Researcher: A tyrosine on a helix of vertebrate glutathione S-transferase kappa 1 sits among four aromatic side chains and a methionine from a 94-residue minibinder.

The target is: MGPVPRTLELFYDVLSPYSWFGFEVLCRYKNIWNINLQLRPTLIAGIMKDSGSLSAMRFLTAVNMEHPEMLEKVSRELWMRVWSRDEDISEPQSILAAAEKAGMSTEQAQVLLEEMSTPKVKNKLKETTEAACKYGAFGLPVTVAHLDGQTHMLFGSDRMELLAHLLGEKWMGPVPPAINAKL

The starting binder is: MKRLRKRVAKFKEKYAENMGDDMRKAYYDFLKEHNVDLDKMLDKMAEILMKAVRSLLKDILEEKGEELPKDDEEVLDTFFKDDEEIDDFIMRFF

Backbone model:
């Protein structure tokens, strides 16, 4: 029986392209490092007030609650819409298109579009954002590592080598050889 | 908007300077891999910031019974004391 995976929480908003860079690095390491990576959609506006991503982050919160296996793909697609393709992420039709492109059925995505307006989802996004604030976040992305009964908060996407040292894991650069590497 | 664009560009340069060589290369490879046009990214970051600032200032002014200025430079001069505050806001937002 190997050591219990350590919990690592990444708090992010799709309006941050540097969150996207950090997200991709951590997703590459989630099957290499002995960690349980928890992706936590967060509203930067709730930390710094108003950013224009409210609907998108509510939708991701609904995805996380009902179809967590899709959260990574939908988050990546929303980042690509904004930063790669200069496409909308605020309108319901745009969010639906992003979810479908990420691999959700139209039926699943339509249910989540309705759920994102419920108090349950709205409150969950609020709770996640408040949790980031309680860890001392003053911006995003934030990575929270839980190890040896202690909590460590790192701000920024450029702290991944330090994170590896804290975890006692090997830093092999931002693109580790074990994932799609063509050496 | 021109002022914000300049500060966002400086933020990007500072972020790159503070990275190690491996991370810097990976960051630029990441942008290329995802077809992120750097100039368009900086323009959009500035647009996002301007919208966020306008929204924040609007709430403050409405509590005082005042109207939001239409001019972007007047909004920035009202909300921020100096460029240092703008730079801090960028760093924390992104």
């Amino acid at each position: 029986m190997g050591p219990v995976p350590r919990t690592l929480e990444l708090f992010y908003d799709v309006l941050s392209p540097y969150s996207w860079f950090g997200f991709e690095v951590l997703c590459r390491y989630k099957n290499i490092w002995n960690i349980n990576l928890q992706l936590r959609p967060t509203l930067i506006a709730g930390i710094m007030k108003d950013s224009g991503s409210l609907s998108a982050m509510r939708f991701l919160t609904a995805v996380n609650m009902e179809h967590p296996e899709m959260l990574e793909k939908v988050s990546r697609e929303l980042w690509m819409r904004v930063w790669s393709r200069d496409e909308d992420i605020s309108e319901p039709q745009s969010i639906l298109a992003a979810a479908e492109k990420a691999g959700m059925s139209t039926e699943q995505a339509q249910v989540l579009l309705e759920e994102m307006s419920t108090p349950k989802v709205k409150n969950k996004l609020k709770e996640t954002t408040e949790a980031a604030c309680k860890y001392g976040a003053f911006g995003l992305p934030v990575t929270v590592a839980h190890l040896d009964g202690q909590t460590h908060m790192l701000f920024g996407s450029d702290r991944m080598e330090l994170l590896a040292h804290l975890l006692g894991e090997k830093w092999m650069g931002p693109v580790p050889p074990a994932i799609n590497a063509k050496l | 908007m021109k002022r914000l664009r300049k500060r966002v560009a400086k933020f990007k340069e500072k972020y790159a300077e503070n990275m190690g060589d491996d991370m810097r290369k990976a960051y630029y490879d990441f942008l290329k891999e995802h077809n992120v046009d750097l100039d368009k990214m900086l323009d959009k970051m500035a647009e996002i910031l301007m919208k966020a600032v306008r929204s924040l200032l609007k709430d403050i002014l409405e509590e005082k019974g005042e109207e939001l200025p239409k001019d972007d430079e007047e909004v920035l001069d009202t909300f921020f004391k100096d460029d240092e505050e703008i730079d801090d806001f960028i760093m924390r937002f992104f």

Modeller: That tyrosine is the target's Y18. All structures and binding outcomes here are computed predictions, not measurements. Each candidate is compared with the reference, the best binder so far.

Researcher: Assume K12D is introduced in the binder's helix 1. Is binding predicted to drop?

Modeller: No, it's predicted to rise sharply. K12 only grazes the target's Y18, whereas aspartate hydrogen-bonds to it. A carboxylate suits a tyrosine hydroxyl, which may explain the gain. Elsewhere, binder F30 gains contact with target E24, while binder Y27 loses its hydrogen bond to Y18, and binder Y15 and D59 stop packing against target D158 and K49, respectively. This candidate becomes the reference.

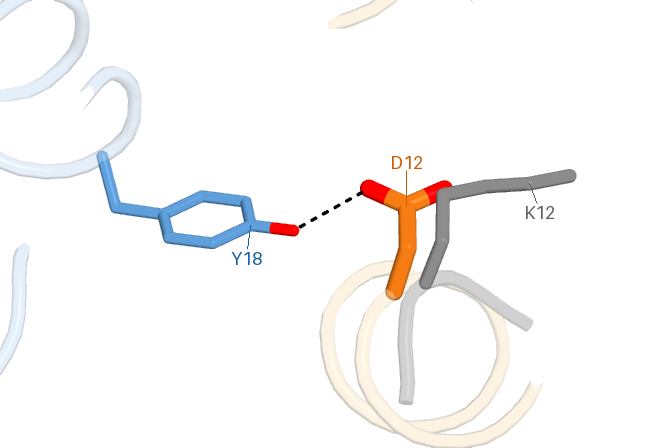
K12D beside target Y18, with the old side chain gray, the new one orange and target residues blue. These views use one predicted model apiece and draw its polar contacts as dashes; the discussion ignores those that don't recur across predictions.

Researcher: Can you tell me whether L56E, in helix 3, damages the interface?

Modeller: No, it's predicted to benefit binding. Neither the reference's leucine nor the glutamate touches the target steadily, and binder F94 loses contact with target P17, so the contacts don't explain the gain. L56E joins K12D in the reference.

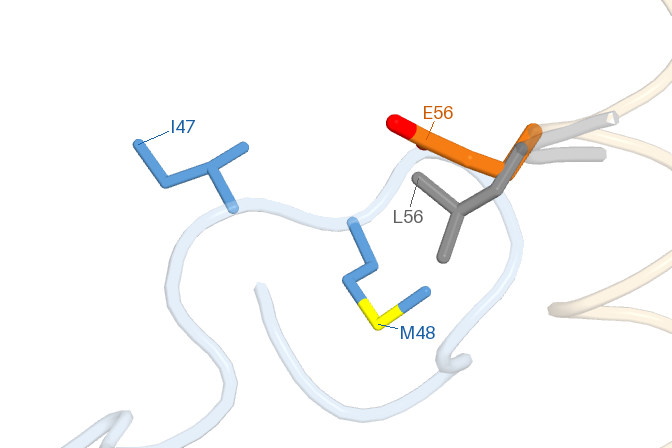
L56E with target I47 and M48.

Researcher: Compare D59A, also in helix 3, with the reference: which binds more tightly?

Modeller: Neither; they look equivalent in the predictions. Alanine gives up the salt bridge to target K49, which suggests that pairing adds little. The reference stands.

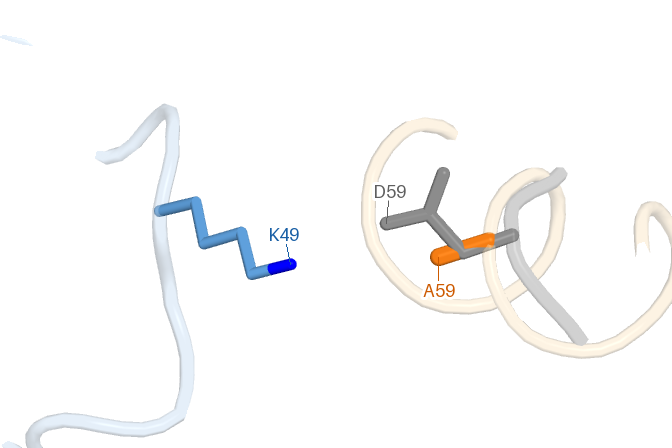
D59A with target K49.

Researcher: Up, down, or flat: binding after the loop edit V36F?

Modeller: Down, as modelled. Both side chains rest against target W20 and W83, and binder F93 gains contact with target L15, so lost contacts aren't the explanation. The larger ring may fit poorly against the two tryptophans. Valine stays.

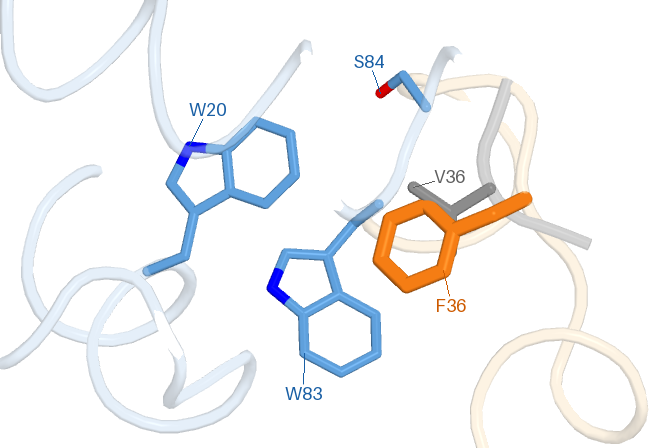
V36F with target W20, W83 and S84.

Researcher: Would binding be better or worse after K44D, in helix 3?

Modeller: Neither, it's expected to be similar. Lysine lies against target V82 and W83 and forms a salt bridge with target D86. Aspartate loses all three and puts like charges together, but binder K40 now pairs with D86, perhaps compensating. The edit isn't kept.

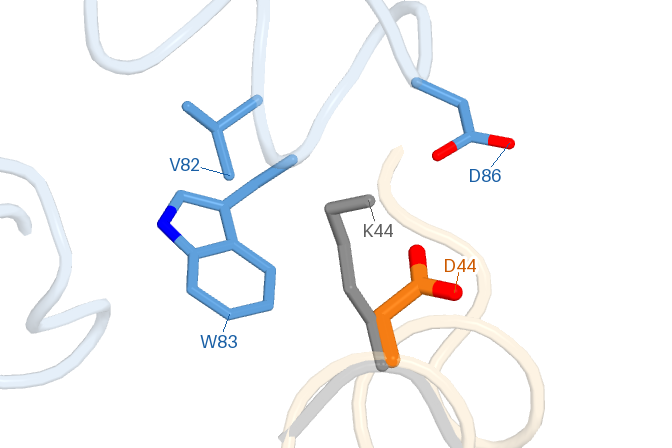
K44D with target V82, W83 and D86.

Researcher: Assume G20K goes into the loop after helix 1. Is binding predicted to drop?

Modeller: No, it's predicted to stay level. Glycine has no steady contact, and lysine adds a salt bridge to target E161. The cost of drawing charges out of water may offset their attraction. Glycine remains.

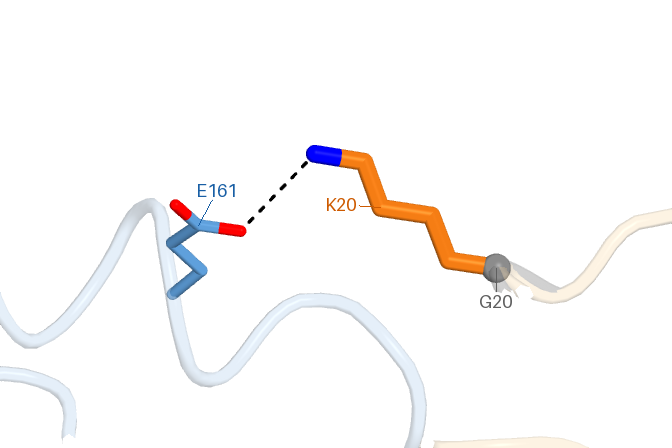
G20K with target E161.

Researcher: Does H34S, in helix 2, damage the interface?

Modeller: No, predicted binding holds. Like histidine, serine touches target W20 and makes a backbone hydrogen bond to target S84, a bond that needs no particular side chain. The reference is unchanged.

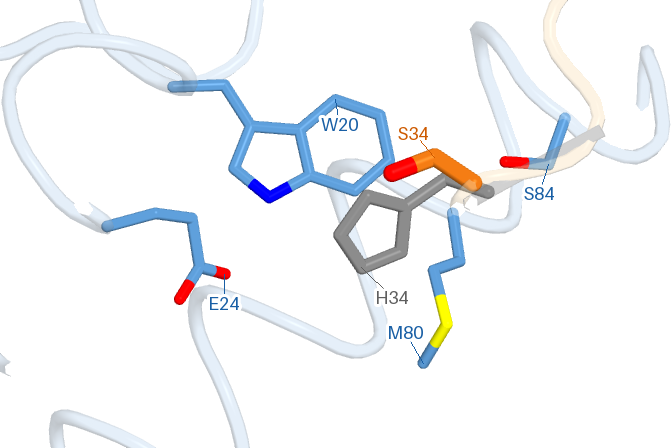
H34S with target W20, E24, M80 and S84.

Researcher: Which binds more tightly, the H34N candidate or the reference?

Modeller: Neither; they're modelled as equivalent. Asparagine also preserves the contacts with target W20 and S84, so the histidine ring appears dispensable. With nothing gained, H34 stays.

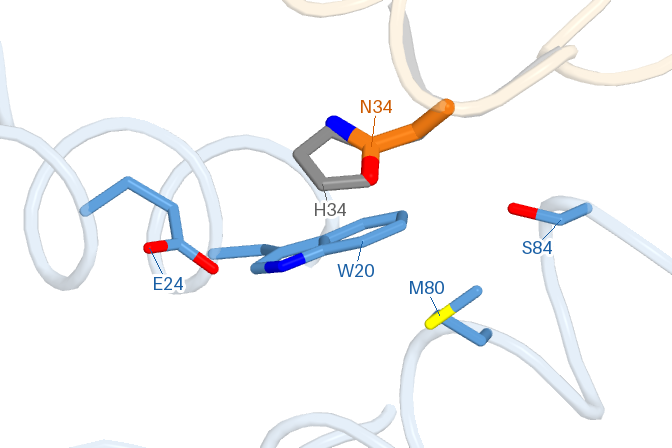
H34N with target W20, E24, M80 and S84.

Researcher: Up, down, or flat after D59N?

Modeller: Flat, by prediction. The neutral amide only brushes target K49, where aspartate makes a salt bridge. As with alanine, losing the charge seems to cost little. The reference keeps D59.

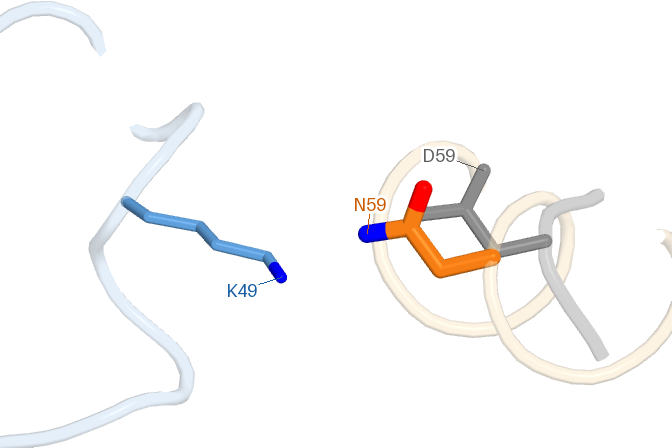
D59N with target K49.

Researcher: Would the binder do better or worse with M91L, in helix 5?

Modeller: Neither, computed binding is similar. Methionine reaches target F138 and F155, leucine only F155, and binder F93 loses contact with target S51. Hydrophobic contact with one ring may be enough. The edit isn't carried forward.

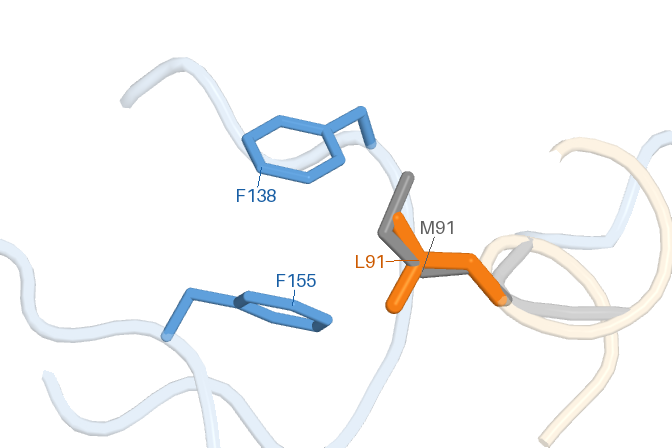
M91L with target F138 and F155.

Researcher: Assume K44Q is introduced. Is binding expected to fall?

Modeller: No, it's expected to stay level. Glutamine still touches target W83, replaces the salt bridge to target D86 with packing and a hydrogen bond, and bonds to the backbone of target V82. Binder K40 also meets D86. It looks like an even trade, and lysine stays.

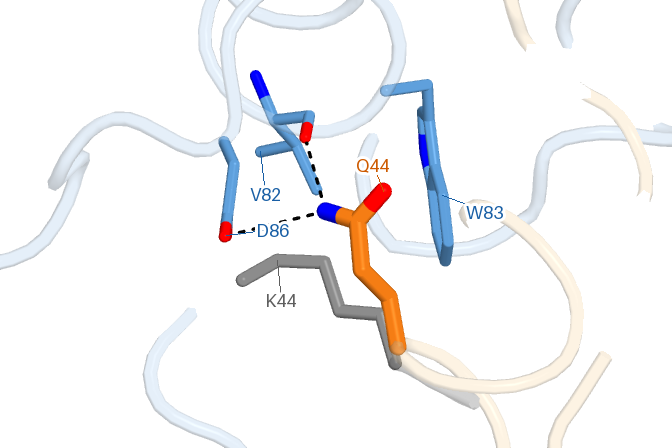
K44Q with target V82, W83 and D86.

Researcher: Can you tell me whether K25E, in helix 2, harms the interface?

Modeller: No, binding is predicted to hold. Neither residue has a lasting target contact, which probably explains why reversing the charge is tolerated. Binder F89 picks up target I47 without evident benefit, and the reference stands.

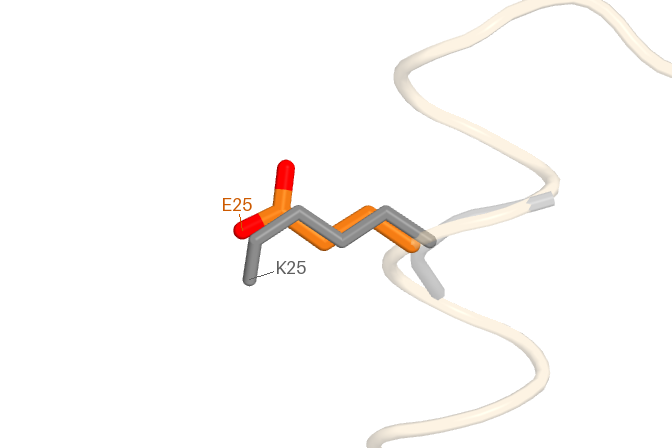
K25E, with no target residue near enough to draw.

Researcher: Compare K44N with the reference: which binds more tightly?

Modeller: Neither, according to the predictions. Asparagine loses the salt bridge to target D86, but still touches target W83 and hydrogen-bonds to the backbone of target V82. Binder E56 also meets target M48. Lysine stays, though its charge appears optional across all three replacements.

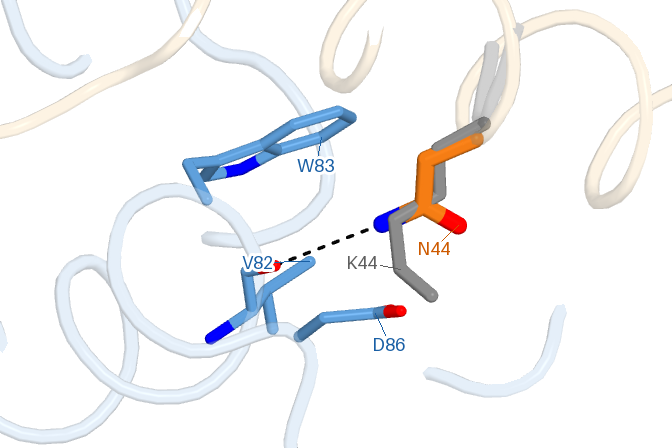
K44N with target V82, W83 and D86.

Researcher: Up, down, or flat: binding after Y15H, in helix 1?

Modeller: Flat, as computed. Histidine, like tyrosine, lies against target Y18 and hydrogen-bonds to target S157, so a smaller polar ring seems able to do both jobs. Y15 remains.

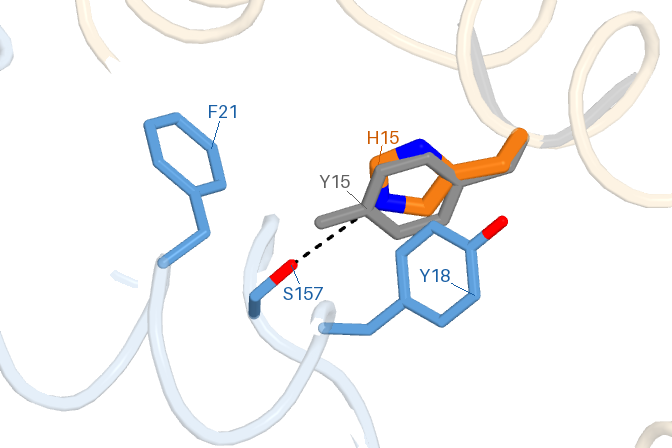
Y15H with target Y18, F21 and S157.

Researcher: Would binding be better or worse after Y27Q, in helix 2?

Modeller: Worse, the predictions suggest. Tyrosine spans target Y18 and F21, while glutamine reaches only F21. Binder Y15 gains a hydrogen bond to the backbone of target S157, and binder H34 touches target M80, but these apparently can't replace the aromatic packing. The edit is dropped.

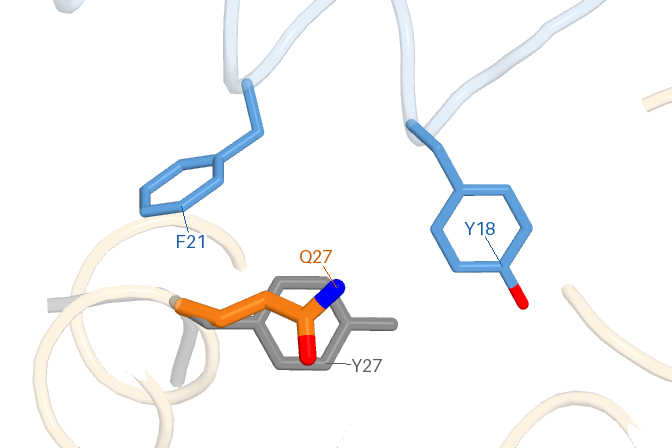
Y27Q with target Y18 and F21.

Researcher: Which candidate is best overall?

Modeller: The one carrying K12D and L56E, which is predicted to bind far better than the start.

Its sequence is: MKRLRKRVAKFDEKYAENMGDDMRKAYYDFLKEHNVDLDKMLDKMAEILMKAVRSELKDILEEKGEELPKDDEEVLDTFFKDDEEIDDFIMRFF

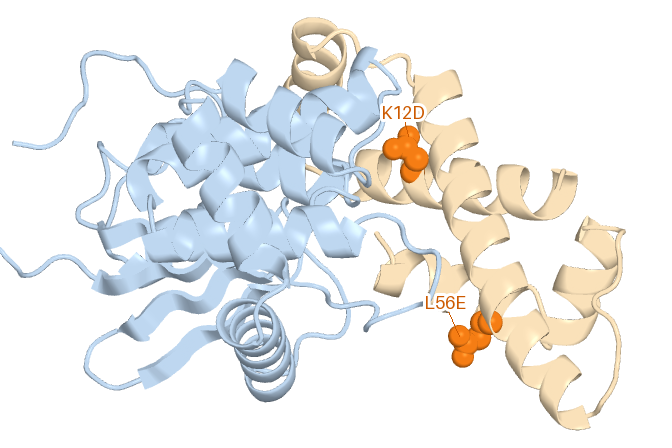
The final complex, with the target pale blue, the binder pale orange and the side chains changed by K12D and L56E as orange spheres.

Researcher: What does this target want from a binder?

Modeller: The predictions favor broad hydrophobic coverage plus a polar partner for target Y18. On the binder, that means aspartate at 12 to accept a hydrogen bond, an aromatic residue at 27 spanning target Y18 and F21, and a hydrogen-bonding ring at 15. They also favor compact valine at 36 against target W20 and W83, and glutamate over leucine at 56, for unclear reasons.

Binder F11, M23, F30, M41, M45, I48, F89, F93 and F94 supply much of the remaining modelled packing, though no edit tests them. Binder positions 20, 25, 34, 44, 59 and 91 tolerate the replacements tried, and adding or removing salt bridges among them makes little predicted difference. What the predictions advise against is a bulky ring at 36 or giving up the ring at 27.